# Designing a minibinder for a Carnobacteriaceae thiol peroxidase

Target sequence: MEVKMKGEPHQTSGNIPEKGHQAPDFEAITLNDRVVHIEDYEGEVVLISVFPDIGTSTCSRQTEEFNNWASKLDDVRILSISTNTKDEQQQWCVGKEIKMDMLRDANRSFGKAYGVFIEDMDKLARSVFVVDRKGQIVYREIVEEMSGEPNYENAVAAARQALANI

Starting binder: QSRELQRLLRSYKRLMRRYAKAKDPAEKMALYEQIQIVVKEIIEEIERLRRKGIAINAADVFQ

Co-folded model of the target and the binder:
Amino acid sequence: MEVKMKGEPHQTSGNIPEKGHQAPDFEAITLNDRVVHIEDYEGEVVLISVFPDIGTSTCSRQTEEFNNWASKLDDVRILSISTNTKDEQQQWCVGKEIKMDMLRDANRSFGKAYGVFIEDMDKLARSVFVVDRKGQIVYREIVEEMSGEPNYENAVAAARQALANI
Amino acid sequence: QSRELQRLLRSYKRLMRRYAKAKDPAEKMALYEQIQIVVKEIIEEIERLRRKGIAINAADVFQ
């Protein structure tokens, strides 16, 4: 899929999971250096915030917005995923109360499985996914121009609807 | 009770099963290290819940 960074085209690799399908597995690493997979979140509504680099202003705003929503949506697990290093994530967290899981896509497993890995940048395309309690994709958004922000209201609405479904 | 504790316990059980089945020494060591991390996270979560006034027996949690 083509995405753009300030108008410059880049290509993602792989296939973006379709709404209604099972969320692909991934391997990611927590700030405690623990390895997690999608099955660790079984039975939870999961909102996955994806971005290219937490050190940029747009990525920082996206991460702060979803961290704020994590405080308001106690029953939604919010994940922050990028190819950033542990040190870069820890630096972003300084002085903040973190309510979401900060995950590193260290082996690019998430990016490849979710079709959002940009090989020539070694980064993840800006996107948001929502996974319901049954592990199904119920929302997906790929931000075509990555200097732009995702639709926070649509993502949160999808998560709220997934919470309401039995 | 705690969603975080339940999630951590699922991870712990999966790691323990993989550790028991692994034959390669390097794989067993990597799994052992992951198990130590998740055990520490479980203990910290139990302590957090106790600070909220929730009575939890740590020995029962790991059963």

All structures here are computed rather than measured, so read every effect on binding as a prediction.

## Trial 1: Leu14 and Trp34

Problem: How does the binder fare with leucine in place of Arg14 and tryptophan in place of Gln34?

Solution: It is a poorer predicted binder, so the starting design remains the parent sequence, the best so far. Arg14, on the binder's first helix, forms salt bridges with target Glu39 and Asp40, which leucine cannot. Gln34, on the second, hydrogen-bonds to the backbone of target Asp33 and Val35. The variant has no reliable placement, and either mutation could be responsible.

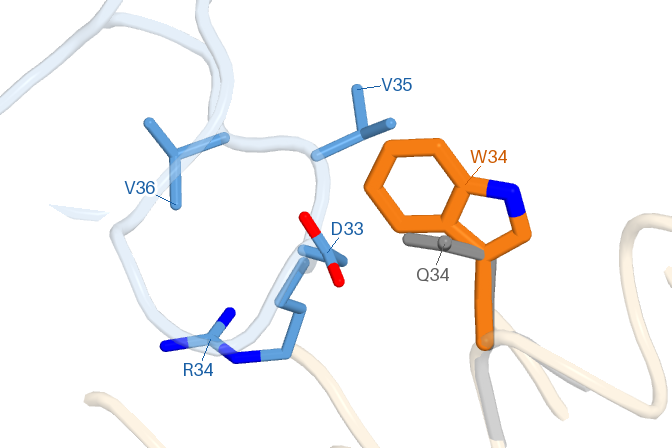
Tryptophan in place of Gln34, overlaid on the parent's pose near target Asp33 and Val35, with the old side chain gray, the new orange and target residues blue. These views use one predicted model apiece and draw its polar contacts as dashes; a bond that most other predictions lack is treated as absent in the text.

## Trial 2: Gln16 and Ala37

Problem: What follows from glutamine in place of Met16 and alanine in place of Ile37?

Solution: A poorer predicted binder results, with an uncertain pose. Met16 has no steady target contact, but Ile37 rests against target Arg34. Small alanine may leave that arginine less supported.

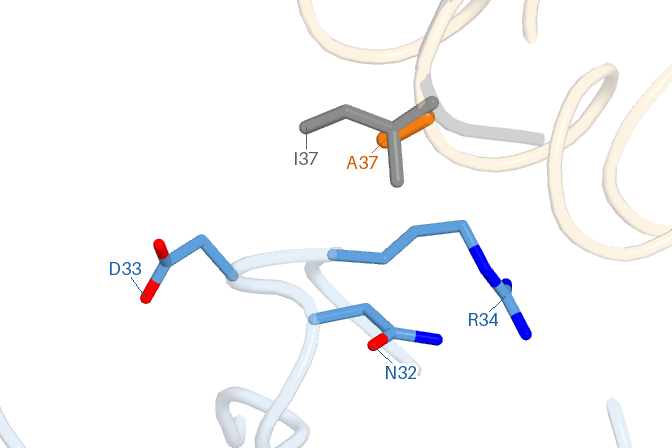
Alanine in place of Ile37, overlaid on the parent's pose near target Arg34.

## Trial 3: Arg8 and Lys10

Problem: What about arginine in place of Leu8 and lysine in place of Arg10?

Solution: This is a poorer predicted binder and cannot be placed confidently. Leu8 grazes target Arg34, so arginine there may introduce repulsion. Lysine keeps Arg10's charge but might not reproduce its hydrogen bond to target Asp40's backbone.

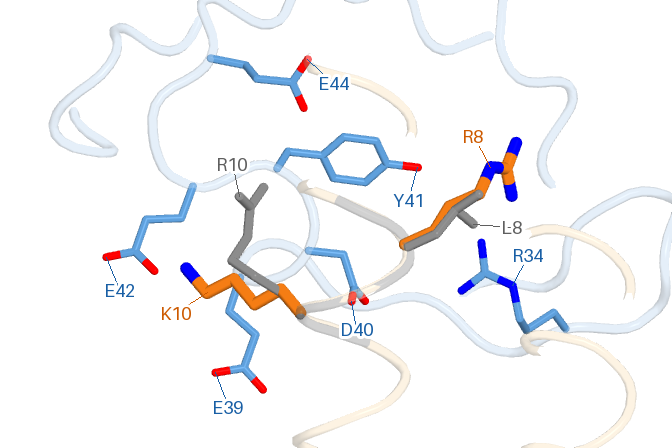
Arg8 and Lys10 overlaid on the parent's pose near target Arg34 and Asp40.

## Trial 4: His14 and Tyr38

Problem: What happens with histidine in place of Arg14 and tyrosine in place of Val38?

Solution: The pair gives a poorer predicted binder with no dependable pose. Mostly neutral histidine is a weak substitute in Arg14's salt bridges, and tyrosine may crowd target Arg34, against which Val38 sits.

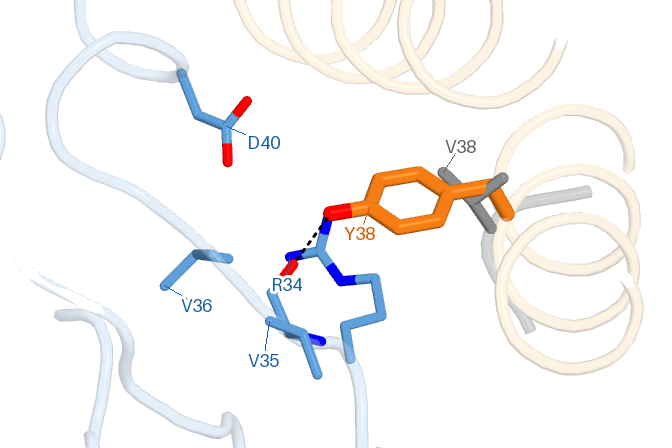
Tyrosine in place of Val38 near target Arg34 and Val35.

## Trial 5: Trp7 and Met34

Problem: How do tryptophan in place of Arg7 and methionine in place of Gln34 compare?

Solution: The variant is a comparable predicted binder and is not kept. Arg7 pairs with target Asp101 but lies near the target's positive Arg34 and Arg77. Trp7 gives up both attraction and repulsion, lying against target Tyr41 and Arg77 and hydrogen-bonding to Asp40's backbone. Met34 exchanges backbone hydrogen bonds for packing against target Arg34 and Val35. Gains and losses may cancel.

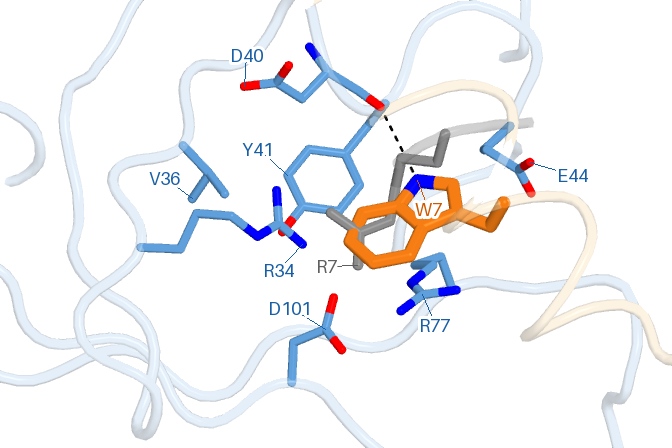
Tryptophan in place of Arg7 near target Asp40, Tyr41 and Arg77.

## Trial 6: Tyr3, Tyr4, Asp7 and Ser41

Problem: What comes of tyrosine in place of both Arg3 and Glu4, aspartate in place of Arg7 and serine in place of Glu41?

Solution: Together they make a poorer predicted binder, without a trustworthy pose. The replaced residues form salt bridges with target Asp75, Arg77, Asp101 and Arg34, respectively. Removing them together plausibly costs too much.

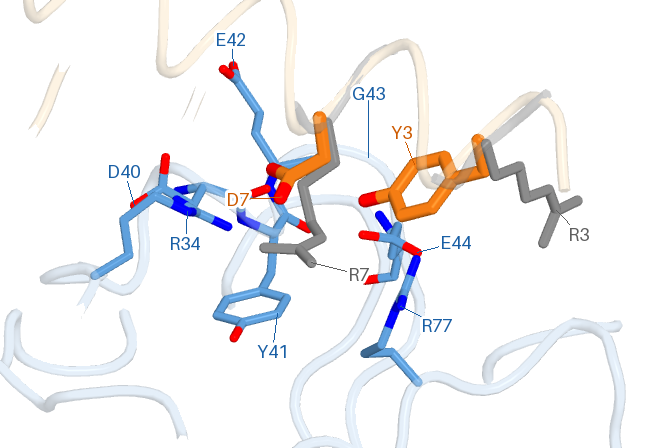
Tyr3 and Asp7 overlaid on the parent's pose near target Tyr41, Glu44 and Arg77.

## Trial 7: Gln14 and Asp41

Problem: What is the effect of glutamine in place of Arg14 and aspartate in place of Glu41?

Solution: The result is a poorer predicted binder whose position is unresolved. Glutamine lacks Arg14's charge. Aspartate stays acidic but may be too short to copy Glu41, which hydrogen-bonds to target Asn32 and pairs with Arg34.

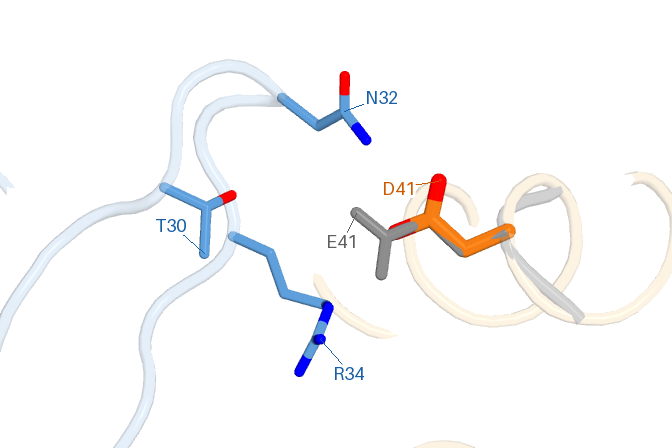
Aspartate in place of Glu41, overlaid on the parent's pose near target Asn32 and Arg34.

## Trial 8: Gln3 and Gln8

Problem: Does glutamine in place of both Arg3 and Leu8 matter?

Solution: It yields a similar predicted binder, and the parent sequence stays. Gln3 only brushes target Asp74 and Asp75, losing the salt bridge, while Gln8 has no steady contact. Binder Arg7 switches from target Asp101 to Glu44 and escapes Arg34's repulsion, perhaps compensating.

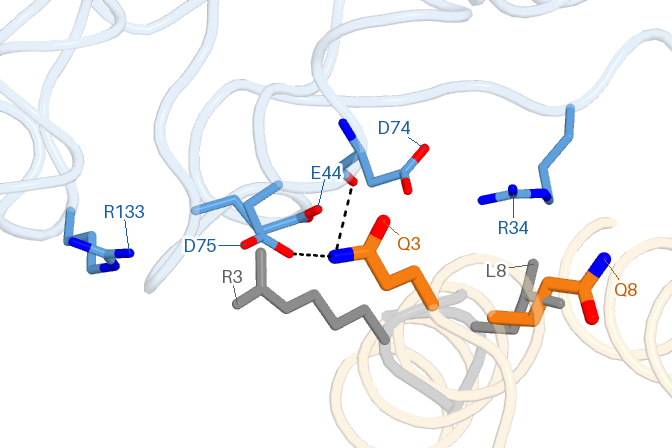
Gln3 and Gln8 near target Arg34, Asp74 and Asp75.

## Trial 9: His7 and Leu10

Problem: Where do histidine in place of Arg7 and leucine in place of Arg10 lead?

Solution: This is a far better predicted binder and becomes the parent sequence. His7 nestles against target Asp40, Tyr41 and Arg77, hydrogen-bonding to Glu44 and Asp40's backbone. A compact, mostly neutral ring probably suits these mixed charges better than arginine does. Leu10 loses a backbone hydrogen bond and only skims the target, while binder Arg14 shifts its ionic pairing to target Glu42. The contacts point to histidine, though neither mutation is tested alone.

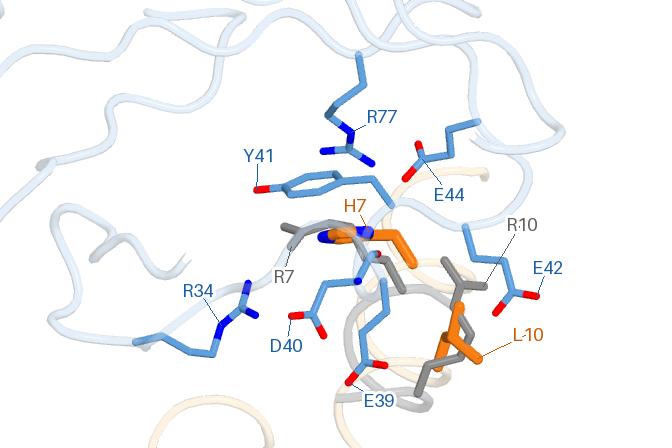
His7 and Leu10 near target Asp40, Tyr41, Glu44 and Arg77.

## Trial 10: Ala7 and Met37

Problem: What happens with alanine in place of His7 and methionine in place of Ile37?

Solution: A far poorer predicted binder emerges, with no convincing pose. Alanine cannot supply His7's ring packing or side-chain hydrogen bonds, and flexible methionine may support target Arg34 less well than isoleucine.

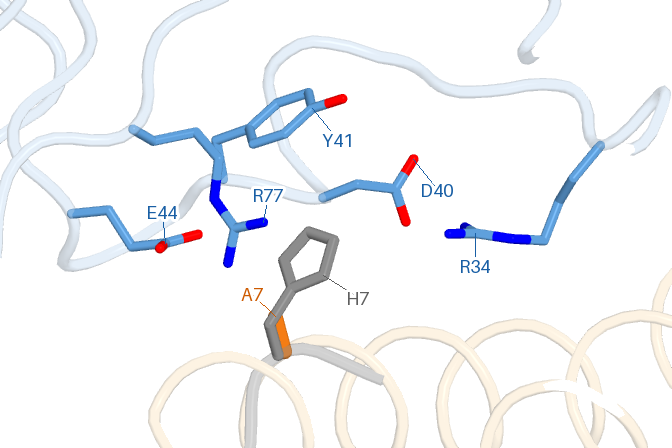
Alanine in place of His7, overlaid on the parent's pose near target Asp40, Tyr41 and Arg77.

## Trial 11: Val10 and Lys14

Problem: How about valine in place of Leu10 and lysine in place of Arg14?

Solution: These make a poorer predicted binder. Valine, like leucine, hardly reaches the target. Lys14 pairs with target Glu39 and Asp40 but lacks Arg14's bonds to Glu42 and Glu39's backbone, and binder His7 stops packing against target Asp40. Charge alone may be insufficient at position 14.

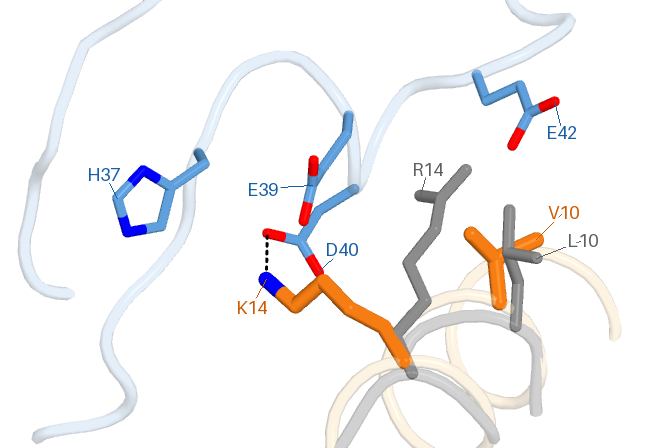
Val10 and Lys14 near target Glu39, Asp40 and Glu42.

## Trial 12: Pro3 and Arg10

Problem: What do proline in place of Arg3 and arginine in place of Leu10 do?

Solution: They produce a better predicted binder, the new parent sequence. Arg3 pairs with target Glu44 in the previous design but sits near positive Arg77. Pro3 removes that repulsion and hydrogen-bonds to Arg77 through its backbone. Restored Arg10 lies against target Asp40 and Glu42, bonding to the latter's backbone, while binder His7 trades target Glu44 for Arg34. Leucine thus appears unnecessary for the earlier gain.

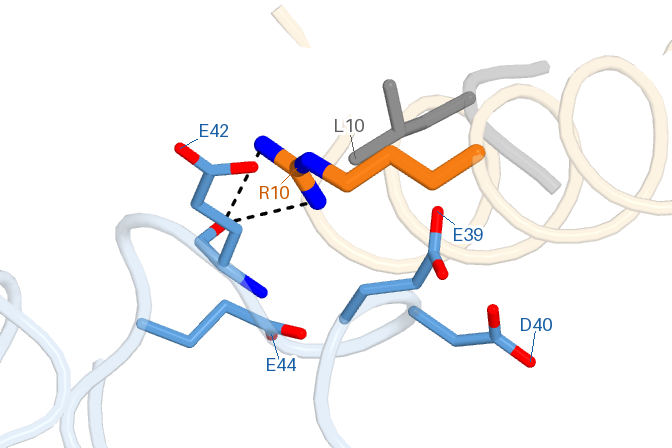
Arginine in place of Leu10 near target Asp40, Glu42 and Glu44.

## Trial 13: Trp3, Met4, Val7 and Arg41

Problem: What follows from tryptophan in place of Pro3, methionine in place of Glu4, valine in place of His7 and arginine in place of Glu41?

Solution: The variant is a far poorer predicted binder. Its pose changes, and none of these positions keeps a steady contact. Likely causes include losing His7's network and Glu4's salt bridge to target Arg77, and turning target Arg34's acidic partner positive.

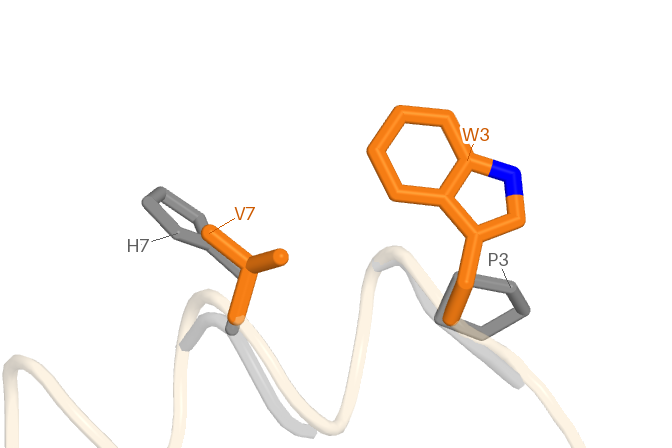
Trp3 and Val7, with the old binder overlaid on the new pose and no target residue close enough to draw.

## Trial 14: Asn18, Ala29, Ala47 and Asp57

Problem: What about asparagine in place of Arg18, alanine in place of both Met29 and Glu47, and aspartate in place of Asn57?

Solution: This better predicted binder becomes the parent sequence. Arg18's hydrogen bond to target His37 disappears, and the other positions, in the second helix and a loop, have no steady target contact before or after. The contacts do not explain the gain.

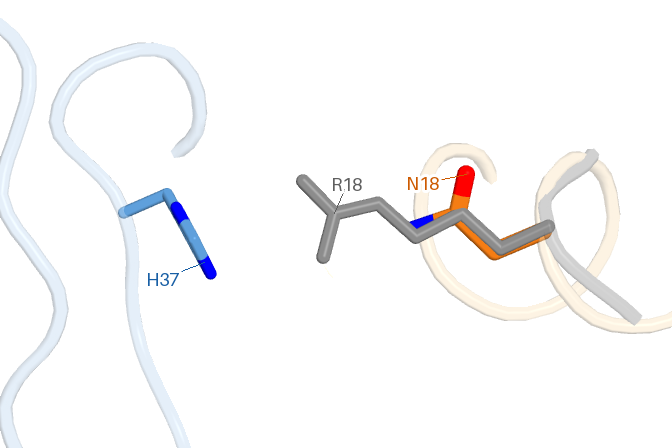
Asparagine in place of Arg18 near target His37.

## Trial 15: Ala11 and Asn38

Problem: How do alanine in place of Ser11 and asparagine in place of Val38 fare?

Solution: They give a roughly equal predicted binder and are not kept. Ala11 still touches target Asp40 but loses serine's hydrogen bonds to it and Arg34. Asn38 packs against target Arg34 as valine does. Modest size may matter more here than polarity.

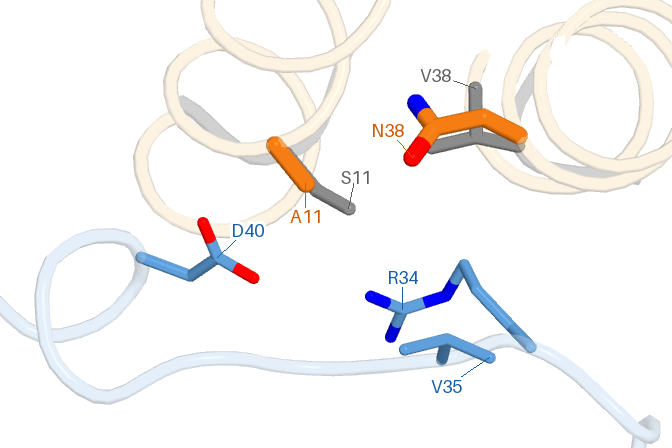
Ala11 and Asn38 near target Arg34 and Asp40.

## Trial 16: Met6 and Asn38

Problem: What changes with methionine in place of Gln6 and asparagine in place of Val38?

Solution: As a predicted binder it is about level, so the parent sequence stands. Position 6 has no steady contact either way, and Asn38 again meets target Arg34. Binder Leu8 gains packing on that arginine, perhaps offsetting lost contacts at binder Arg10 and Glu41.

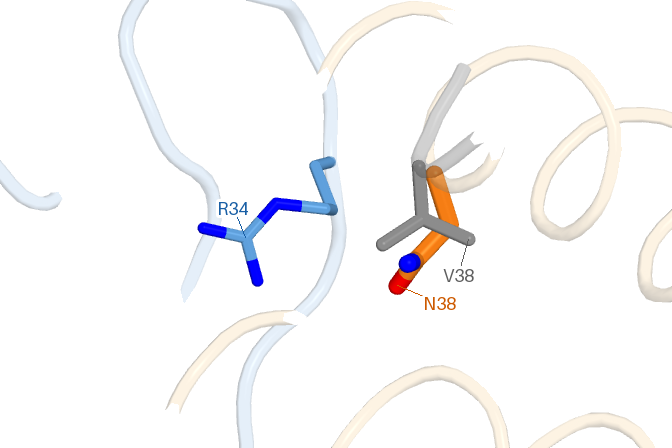
Asparagine in place of Val38 beside target Arg34.

## Trial 17: Ala11 and Arg28

Problem: What results from alanine in place of Ser11 and arginine in place of Lys28?

Solution: Another comparable predicted binder results and is set aside. Position 28 makes no steady contact, and Ala11 retains packing on target Asp40. Serine's hydrogen bonds again seem dispensable, as does binder Glu41's to target Asn32.

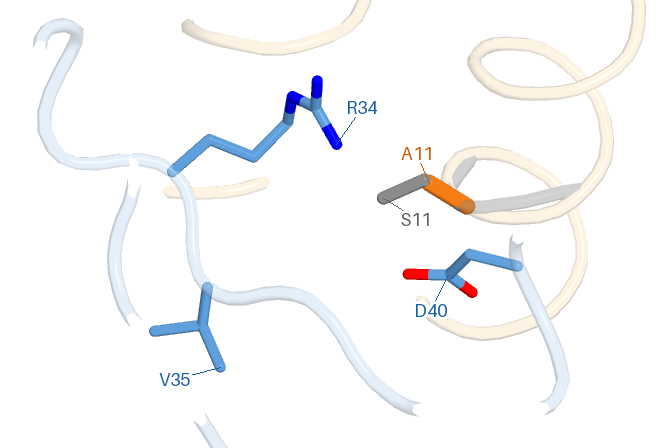
Alanine in place of Ser11 near target Arg34 and Asp40.

## Trial 18: Tyr10 and Ile41

Problem: What happens with tyrosine in place of Arg10 and isoleucine in place of Glu41?

Solution: This is a far poorer predicted binder, with no reliable placement. Arg10's salt bridge to target Glu44 and Glu41's to target Arg34 both become impossible. Since position 10 earlier tolerates leucine, losing Glu41 may matter more, though tyrosine's bulk could contribute.

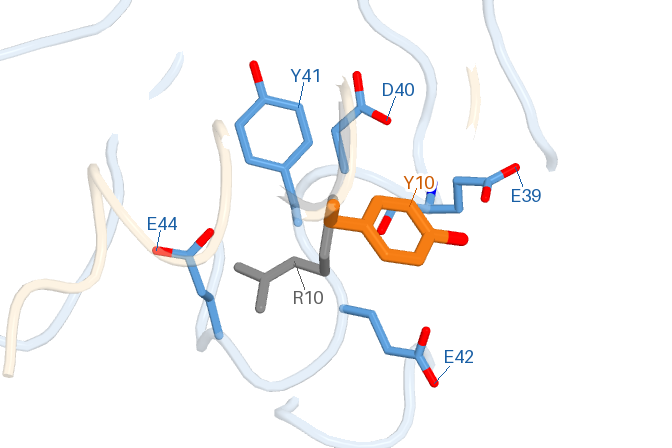
Tyrosine in place of Arg10, overlaid on the parent's pose near target Asp40, Glu42 and Glu44.

## Trial 19: Ala3 and Ala8

Problem: What does alanine in place of both Pro3 and Leu8 do?

Solution: It makes a poorer predicted binder. Ala3 preserves the backbone hydrogen bond to target Arg77, while Ala8 loses a light touch on target Arg34 and binder Ile37 slips off target Asp33. These small changes explain little, though proline's rigidity or leucine's bulk may help position the helices.

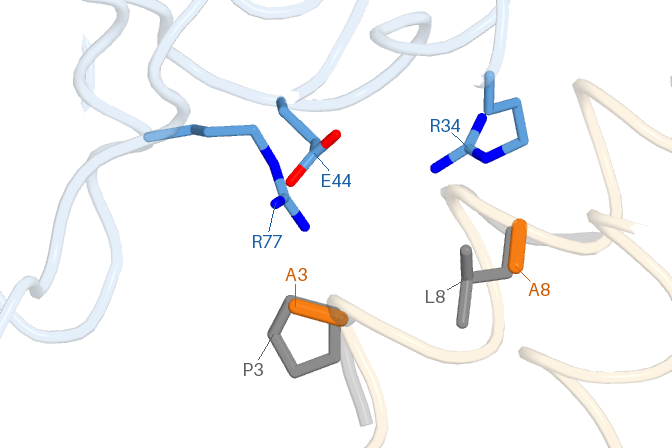
Ala3 and Ala8 near target Arg34 and Arg77.

## What this target wants

The best design comes from trial 14: QSPELQHLLRSYKRLMRNYAKAKDPAEKAALYEQIQIVVKEIIEEIARLRRKGIAIDAADVFQ

It is a far better predicted binder than the start, with a confidently modelled interface, and carries Pro3, His7, Asn18, Ala29, Ala47 and Asp57.

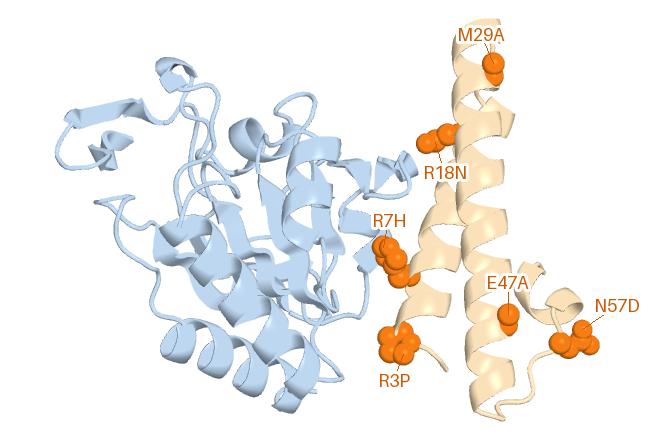
The final complex, with the target pale blue, the binder pale orange and side chains that differ from the start as orange spheres.

On the binder's first helix, the predictions favor histidine at 7, a compact polar ring among target Arg34, Asp40, Tyr41 and Arg77. Proline at 3 and glutamate at 4 engage target Arg77, while arginines at 10, 14 and 17 meet the acidic stretch from target Glu39 to Glu44. Position 11 accepts serine or alanine.

On the second helix, they favor surrounding target Arg34 with isoleucine at 37, a modest side chain at 38 and glutamate at 41, with Gln34 bonding to the neighboring target backbone.

They disfavor small aliphatic residues at 7, replacing Arg14, Ile37 or Glu41, and adding positive charge beside target Arg34. Because every trial combines mutations, these preferences for individual positions remain inferences.